Nanobody variants against a DUF5655 domain-containing protein

The starting design was a 120-residue nanobody (VHH) that had no well-defined predicted position on its target, a DUF5655 domain-containing protein from Actinomycetes. Every structure and outcome here was computed by a predictive model, not measured.

Target sequence: MSDAREWTVEDHLTGAAPEHVALCRRVEELLLGMGDVHRSVSRTTITFVGTRRGFAGARPTSRGVRGYLDLTRTLPDDPRVTNVSPYTARLFVHQYLLRDETDLDDTFVGWLREAHAVGQGAHLRRPADPGARP

Starting nanobody: QLQLQESGPGLVKPSETLSLTCTVSGGSIIDEYAFWSWIRQPPGKGLEWIGHIHYSGPPFYNPSLKNRVTISVDTSKNQFSLKLSSVTAADTAVYYCARVDVAFQDIDSRGQGTLVTVSS

Co-folded model of the target and the binder:
Amino acid sequence: MSDAREWTVEDHLTGAAPEHVALCRRVEELLLGMGDVHRSVSRTTITFVGTRRGFAGARPTSRGVRGYLDLTRTLPDDPRVTNVSPYTARLFVHQYLLRDETDLDDTFVGWLREAHAVGQGAHLRRPADPGARP
Amino acid sequence: QLQLQESGPGLVKPSETLSLTCTVSGGSIIDEYAFWSWIRQPPGKGLEWIGHIHYSGPPFYNPSLKNRVTISVDTSKNQFSLKLSSVTAADTAVYYCARVDVAFQDIDSRGQGTLVTVSS
């Protein structure tokens, strides 16, 4: 990507189906509401950044809202989780797809809260082996 | 404008180590959202992921290859490398280096590829 123009949230929302825009805005509202979160917008995604690092992303697509979560564990099988990869020594990046509002349930919101803790640096306050955990 | 270029020998003898380097230009290998990746395509087959590395480490490998693969990064040279030990004819392939975006795990830049032939 060579375009020097700054990307905005609106650039990602333009042309997306209204239901997917609404779902993406709900994810955004939840994450911003968790405290000490700001957006970093790129050509590829809206990234949510905590006090220590980015921890999640979201964008609307033709199939729904796609994004990612940085977690300290792998999630169990769930149709909303489309891929899991080891990322750093302590983190696994998870890709997700939310097809409609029913996918944004208490379980998924819990995963967003886990990712937020990573954004705040909670994974850095623990030893590499099993130790103090929330 | 990010460009990736593979370099290394195109012919490797059986039982020896295949060694390739990818030079990254037009951007930095110190990139929070990049997996620096090695991929290969054997003749007549699909693409096979070999492994990747985030600049902060550690590397991660395809389980079918992991005991033979070493991927490393040299941030001072803006390069990352592949070593594949104990090669056989089955390792003959076009080898590509690539940048994979962590967020969506799409290849967003790839080298042109280099054919490595394993032959006596």

Residues are numbered sequentially along each chain, not by an antibody scheme.

Trial 1 made the change Phe35Tyr in the binder's CDR1, and predicted association was disfavored relative to the starting design. The change added a hydroxyl to an aromatic ring. Neither version could be placed reliably on the target, so contacts could not explain the loss.

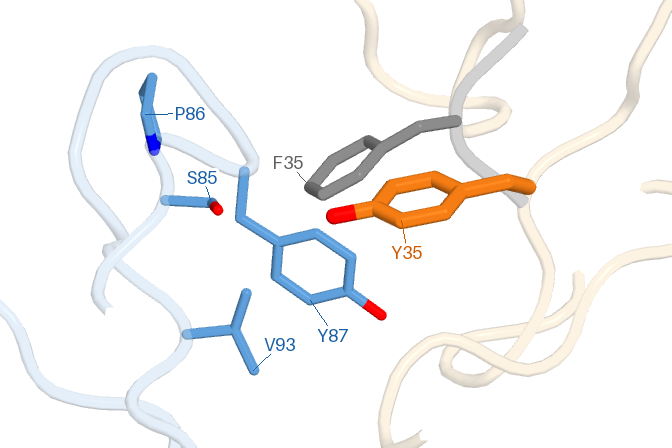
Phe35Tyr, with the old side chain in gray, the new one in orange, and target Ser85, Pro86, Tyr87 and Val93 in blue. These views use one predicted model apiece and draw its polar contacts as dashes; the description keeps to bonds found in a majority of the models.

Trial 2, Val102Tyr in CDR3, was flagged as a predicted affinity gain. The binder now took a definite pose, with the new ring against target Tyr68, Tyr87 and Val93 and hydrogen bonds to target Tyr68 and Asp70. Tyrosine probably suited these strand residues because it offered both a broad nonpolar face and a hydroxyl for the acid. This became the best design so far.

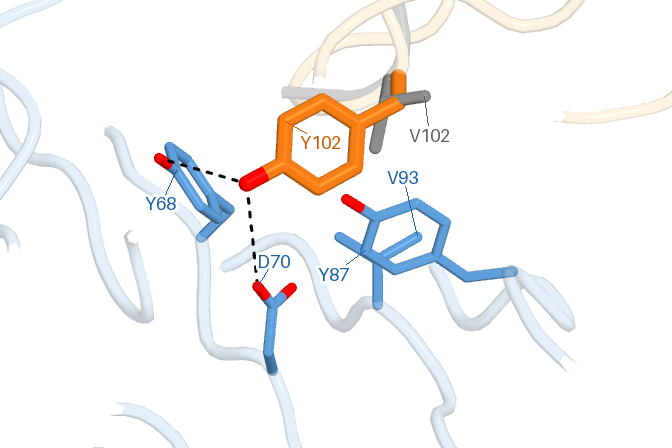
Val102Tyr with target Tyr68, Asp70, Tyr87 and Val93.

Trial 3 combined Pro58His and Phe60Tyr in CDR2, and binding was expected to be far weaker than for the best design so far. Pro58 had rested on target Ala89, and Phe60 on target Pro86 and Thr88. With both replaced by larger, more polar residues, the pose became uncertain, and neither change could be blamed alone.

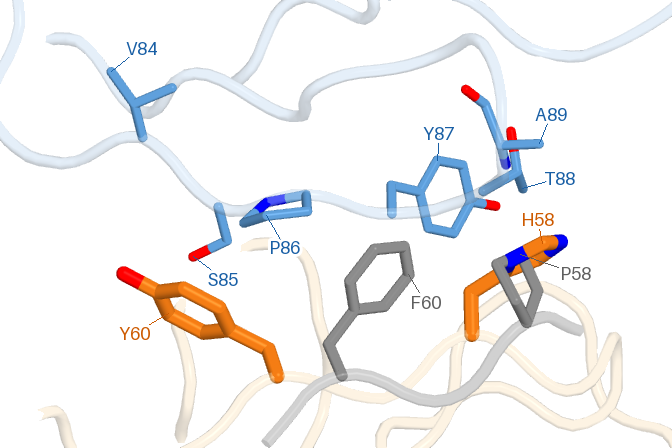
Pro58His and Phe60Tyr with the target stretch from Val84 to Ala89.

Trial 4 paired Phe35Tyr with Phe104Gln, and the prediction placed it far below the best design so far. Phe35 had lain against target Tyr87 and Val93. In CDR3, Phe104 had covered target Thr45, Arg66 and Gly67 while its backbone bonded to target Gln95. No reliable pose remained, possibly because two hydrophobic contacts had become more polar at once.

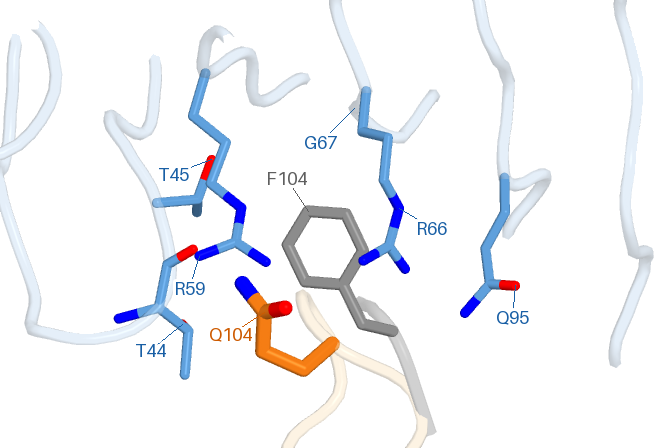
Phe104Gln, laid onto the earlier design's pose, with target Thr45, Arg59, Arg66, Gly67 and Gln95.

In trial 5, Glu32Ile in CDR1 was expected to lower affinity sharply. Glu32 had formed a salt bridge with target Arg53 and a backbone hydrogen bond to target Tyr87. Isoleucine has no charge to offer an arginine, and the variant's lack of a settled pose suggested that the ion pair helped position the loop.

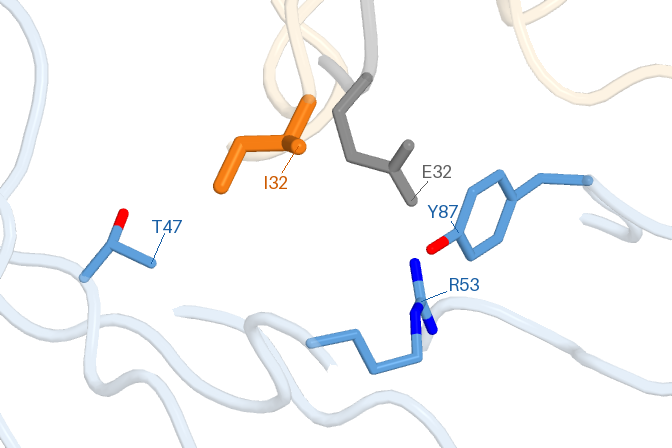
Glu32Ile with target Thr47, Arg53 and Tyr87.

For the binder carrying Asp101Leu, in trial 6, predicted association was strongly disfavored relative to the best design so far. Asp101 had made no consistent contact with the target, so the interface did not explain why the pose was lost. The aspartate may have supported the shape of CDR3.

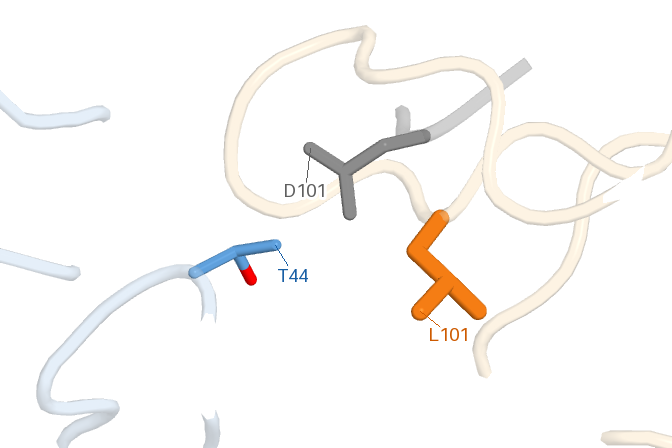
Asp101Leu with target Thr44.

Trial 7, Tyr102Leu, was flagged as a large predicted affinity loss. Leucine remained hydrophobic but could neither hydrogen-bond to target Tyr68 and Asp70 nor present a flat ring to target Tyr87 and Val93. The binder could no longer be placed with confidence, suggesting that this site needed more than a greasy side chain.

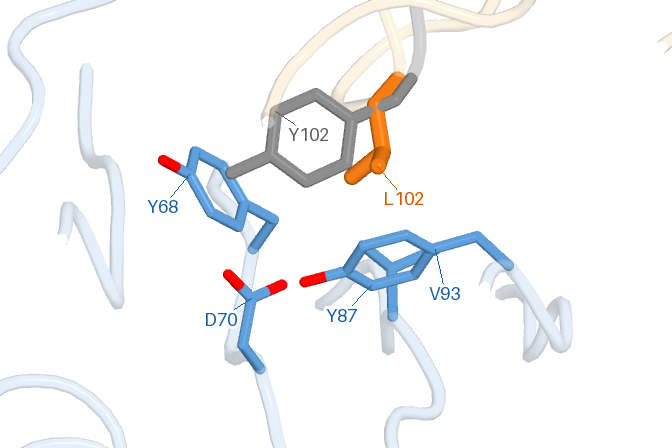
Tyr102Leu with target Tyr68, Asp70, Tyr87 and Val93.

For the Pro58Lys variant of trial 8, binding was expected to be much weaker than for the best design so far. A compact, rigid residue touching target Ala89 became a long, charged one, and the pose was no longer defined. An alanine offers nothing to balance a positive charge, which may have been the problem.

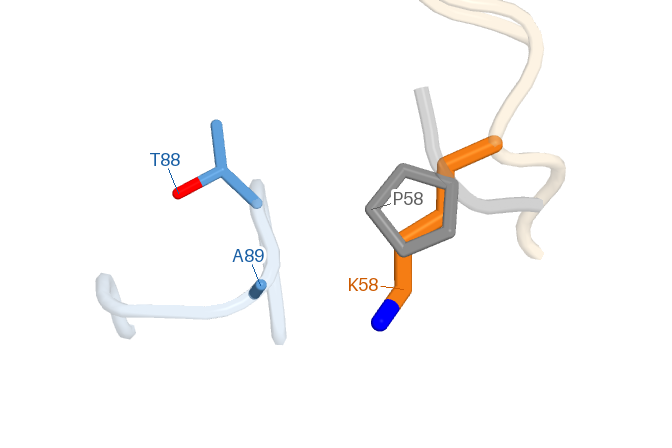
Pro58Lys with target Thr88 and Ala89.

Trial 9 combined Pro58Ala and Phe60Ile, and modelling placed it about level with the best design so far. Ala58 made no lasting contact, Ile60 reached target Pro86 but not Thr88, and binder His52 lost its hydrogen bond to the target Pro86 backbone. Neither the proline nor the aromatic ring therefore appeared essential, but the pair was not carried forward.

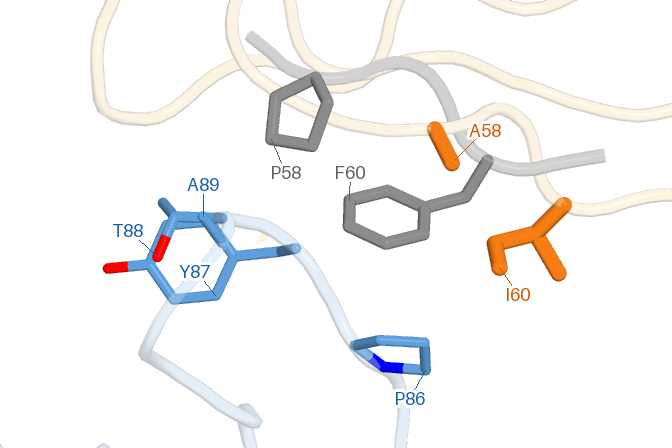
Pro58Ala and Phe60Ile with target Pro86, Tyr87, Thr88 and Ala89.

In trial 10, Phe60Ile with Phe104Leu was expected to lower affinity greatly. The rings had met separate target patches, around Pro86 and Gly67 respectively, and without them no dependable pose emerged. Since Ile60 had been tolerated alongside Ala58, the loss of the Phe104 ring was the likelier cause, although it was not tested alone.

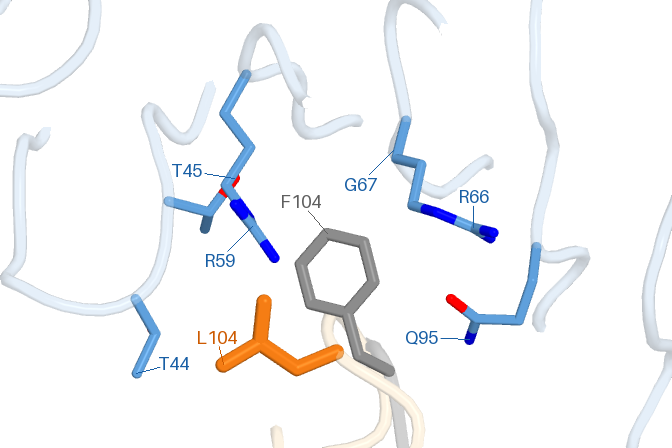
Phe104Leu with target Thr45, Arg59, Arg66, Gly67 and Gln95.

Trial 11 joined Tyr33Phe in CDR1 with Phe60Ile, and predicted association was heavily disfavored relative to the best design so far. The pose became uncertain, though only Phe60 had held steady contacts, with target Pro86 and Thr88. Those contacts did not account for so large a drop. The Tyr33 hydroxyl may have mattered, or Ile60 may have fitted poorly with Pro58 still present.

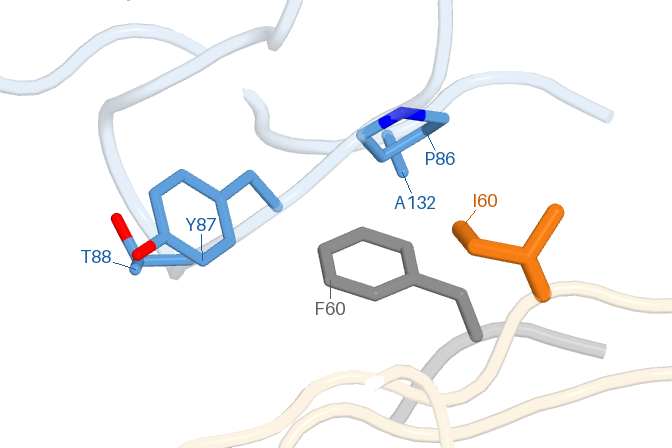
Phe60Ile with target Pro86, Tyr87, Thr88 and Ala132.

Trial 12, His54Phe in CDR2, was flagged as a predicted affinity loss. Phenylalanine sat against target Tyr87 and Thr88 as histidine had, but other contacts gave way. The hydrogen bonds from binder Glu32 to target Tyr87 and from binder His52 to target Pro86 disappeared, and binder Phe60 left target Thr88. The larger ring may have nudged both loops out of place.

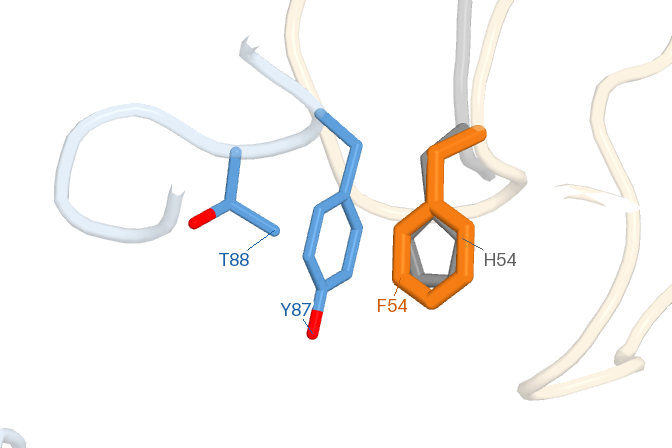
His54Phe with target Tyr87 and Thr88.

For Pro58Ala with Phe60Leu, in trial 13, binding was expected to be on par with the best design so far. Ala58 only grazed target Pro86, while Leu60 lay against target Ser85 and Pro86. Binder Phe35 also reached Ser85, perhaps offsetting the loss of the hydrogen bond from binder His52. The pair was not kept.

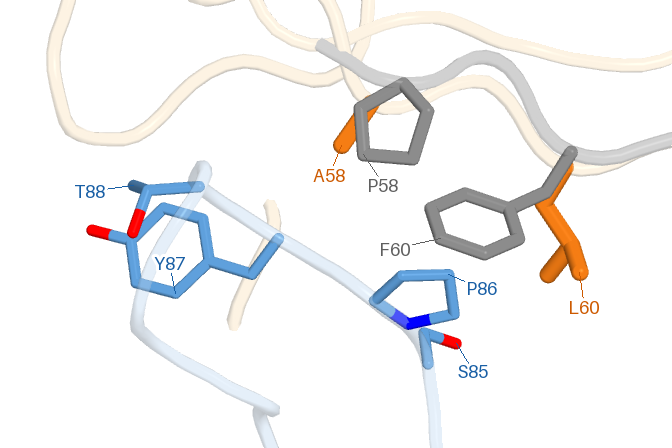
Pro58Ala and Phe60Leu, with the old binder laid onto the new pose, beside target Ser85, Pro86, Tyr87 and Thr88.

Trial 14 made the change Asp101Gln, which the prediction placed far below the best design so far. Again the pose was lost with no direct contact to explain it. Polar glutamine fared as badly as leucine, suggesting that the binder depended on aspartate's charge or short length here.

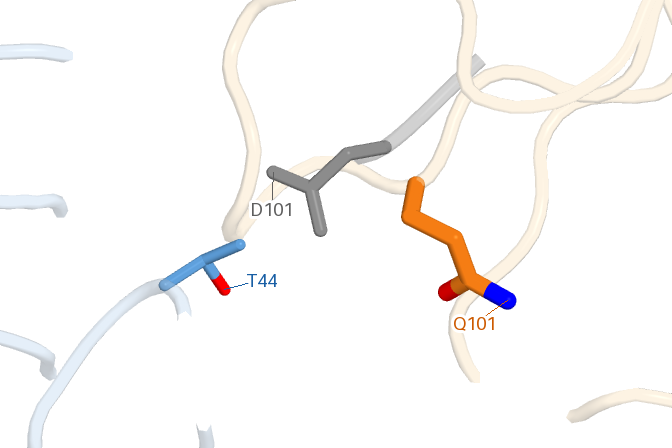
Asp101Gln with target Thr44.

In trial 15, Pro58Ile with Phe60Asn was expected to raise affinity substantially. Where proline had touched only target Ala89, Ile58 spread across target Pro86, Tyr87, Thr88 and Ala89, while Asn60 stayed against Pro86. The gain came despite lost hydrogen bonds from binder His52 to target Pro86 and from the binder Phe104 backbone to target Gln95. Broader nonpolar packing along this stretch was a plausible reason, but the two changes were not separated. Both joined Tyr102 in the best design so far.

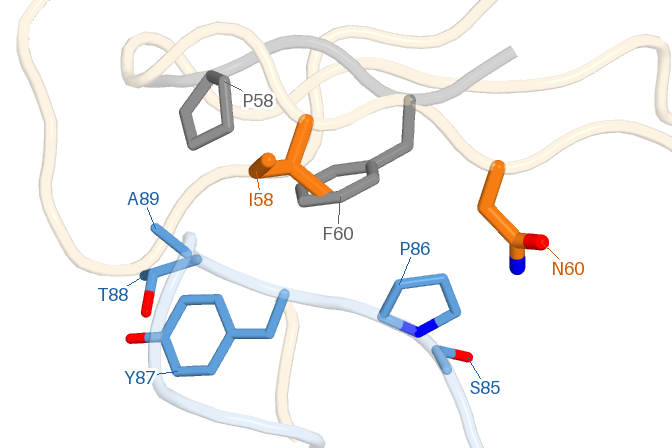
Pro58Ile and Phe60Asn with the target stretch from Ser85 to Ala89.

Trial 16 applied Tyr102Val to that design, and predicted association was strongly disfavored. A pose survived, with Val102 touching target Tyr87 and Val93 and its backbone bonding to target Gln95, which binder Gln105 now also met. However, valine did not reach target Tyr68 or Asp70, and binder Phe104 lost Tyr68 too. Tyrosine's value therefore seemed to lie in spanning the whole patch.

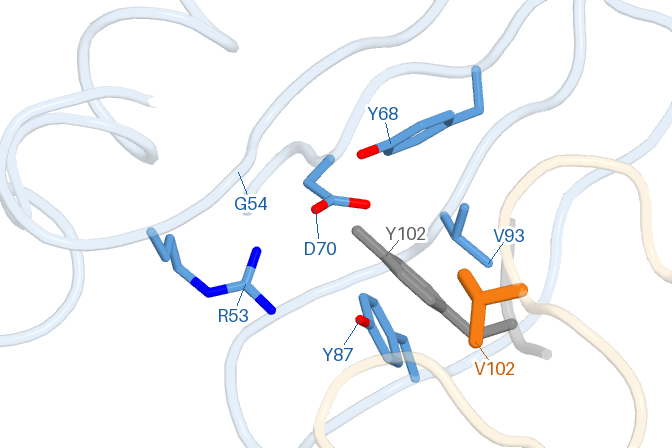
Tyr102Val with target Tyr68, Asp70, Tyr87 and Val93.

Trial 17, Ala103Gly in CDR3, was flagged as a large predicted affinity gain. Glycine gave up alanine's contact with target Tyr68 but kept the backbone hydrogen bond to target Gln95. Next to it, binder Phe104 gained contacts with target Gly57 and Ala58 and recovered its own backbone bond to Gln95, while binder His54 left target Thr88. Removing the methyl group probably gave the loop room or flexibility to seat Phe104 more fully. The change was kept.

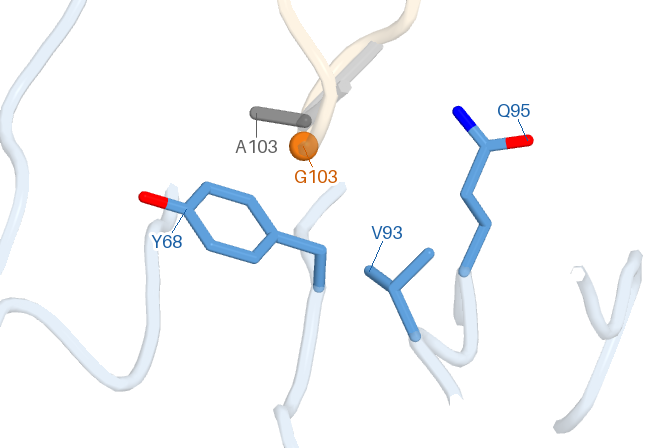
Ala103Gly with target Tyr68, Val93 and Gln95.

For Tyr102Trp with Asp106Asn, in trial 18, binding was expected to be far weaker than for the best design so far. The binder shifted, leaving Trp102 on Arg133 and Pro134 at the target's C terminus, away from the Tyr68 and Asp70 patch. The salt bridge from Asp106 to target Arg59 gave way to a backbone bond from Asn106 to target Tyr87, and binder Glu32 and Ile58 also lost contacts. The added bulk, the lost charge or both could have been responsible.

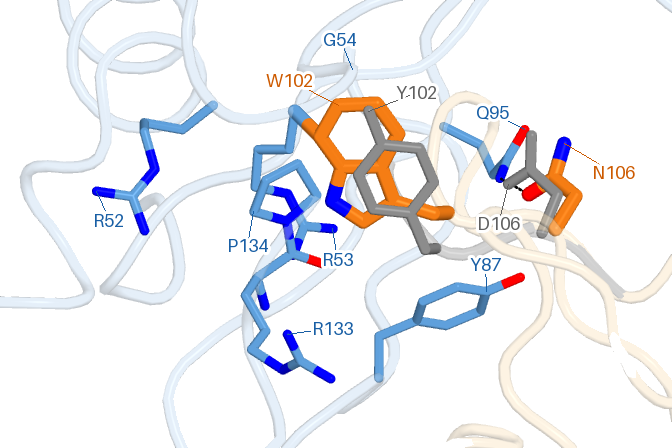
Tyr102Trp and Asp106Asn, with the old binder laid onto the new pose, beside target Arg53, Tyr87, Gln95, Arg133 and Pro134.

The best design overall was that of trial 17, carrying Pro58Ile, Phe60Asn, Val102Tyr and Ala103Gly. Its interface was confidently modelled, and its predicted binding ranked far above that of the start.

Final nanobody: QLQLQESGPGLVKPSETLSLTCTVSGGSIIDEYAFWSWIRQPPGKGLEWIGHIHYSGIPNYNPSLKNRVTISVDTSKNQFSLKLSSVTAADTAVYYCARVDYGFQDIDSRGQGTLVTVSS

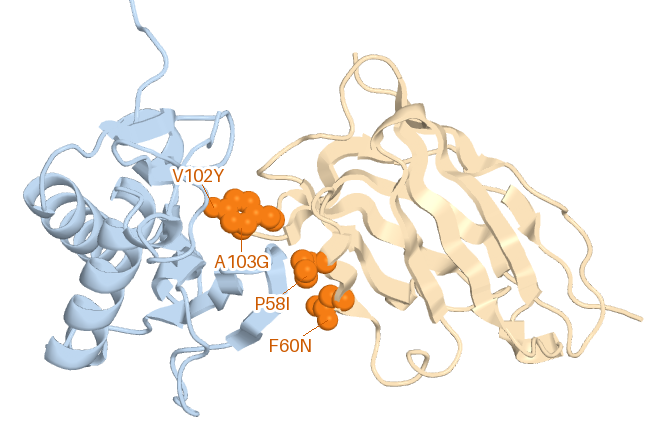
The final complex, with the target in pale blue, the binder in pale orange and the side chains that differ from the start as orange spheres.

The predictions favored a binder that laid two CDR3 rings on the target's strands. Position 102 did best as tyrosine, covering target Tyr68, Tyr87 and Val93 and hydrogen-bonding to Asp70. Position 104 did best as phenylalanine, lying over target Thr45, Gly57 to Arg59, Gly67 and Tyr68, with a glycine at 103 and backbone bonds to target Gln95. Along target Pro86 to Ala89, the preferred pairing was a branched, nonpolar Ile58 with Asn60, supported by binder Phe35 and His54 on target Tyr87. Binder Glu32 and Asp106 supplied acids for target Arg53 and Arg59, and binder Tyr33 bonded to the target Gly54 backbone.

In the binder, the predictions disfavored valine or leucine at 102, lysine at 58, phenylalanine at 54, tyrosine at 35 and loss of the acid at 32. Evidence against replacing Tyr33, Phe104 or Asp106, and against His58 or Trp102, came only from paired changes. The predictions also favored keeping Asp101, even though it made no steady contact with the target.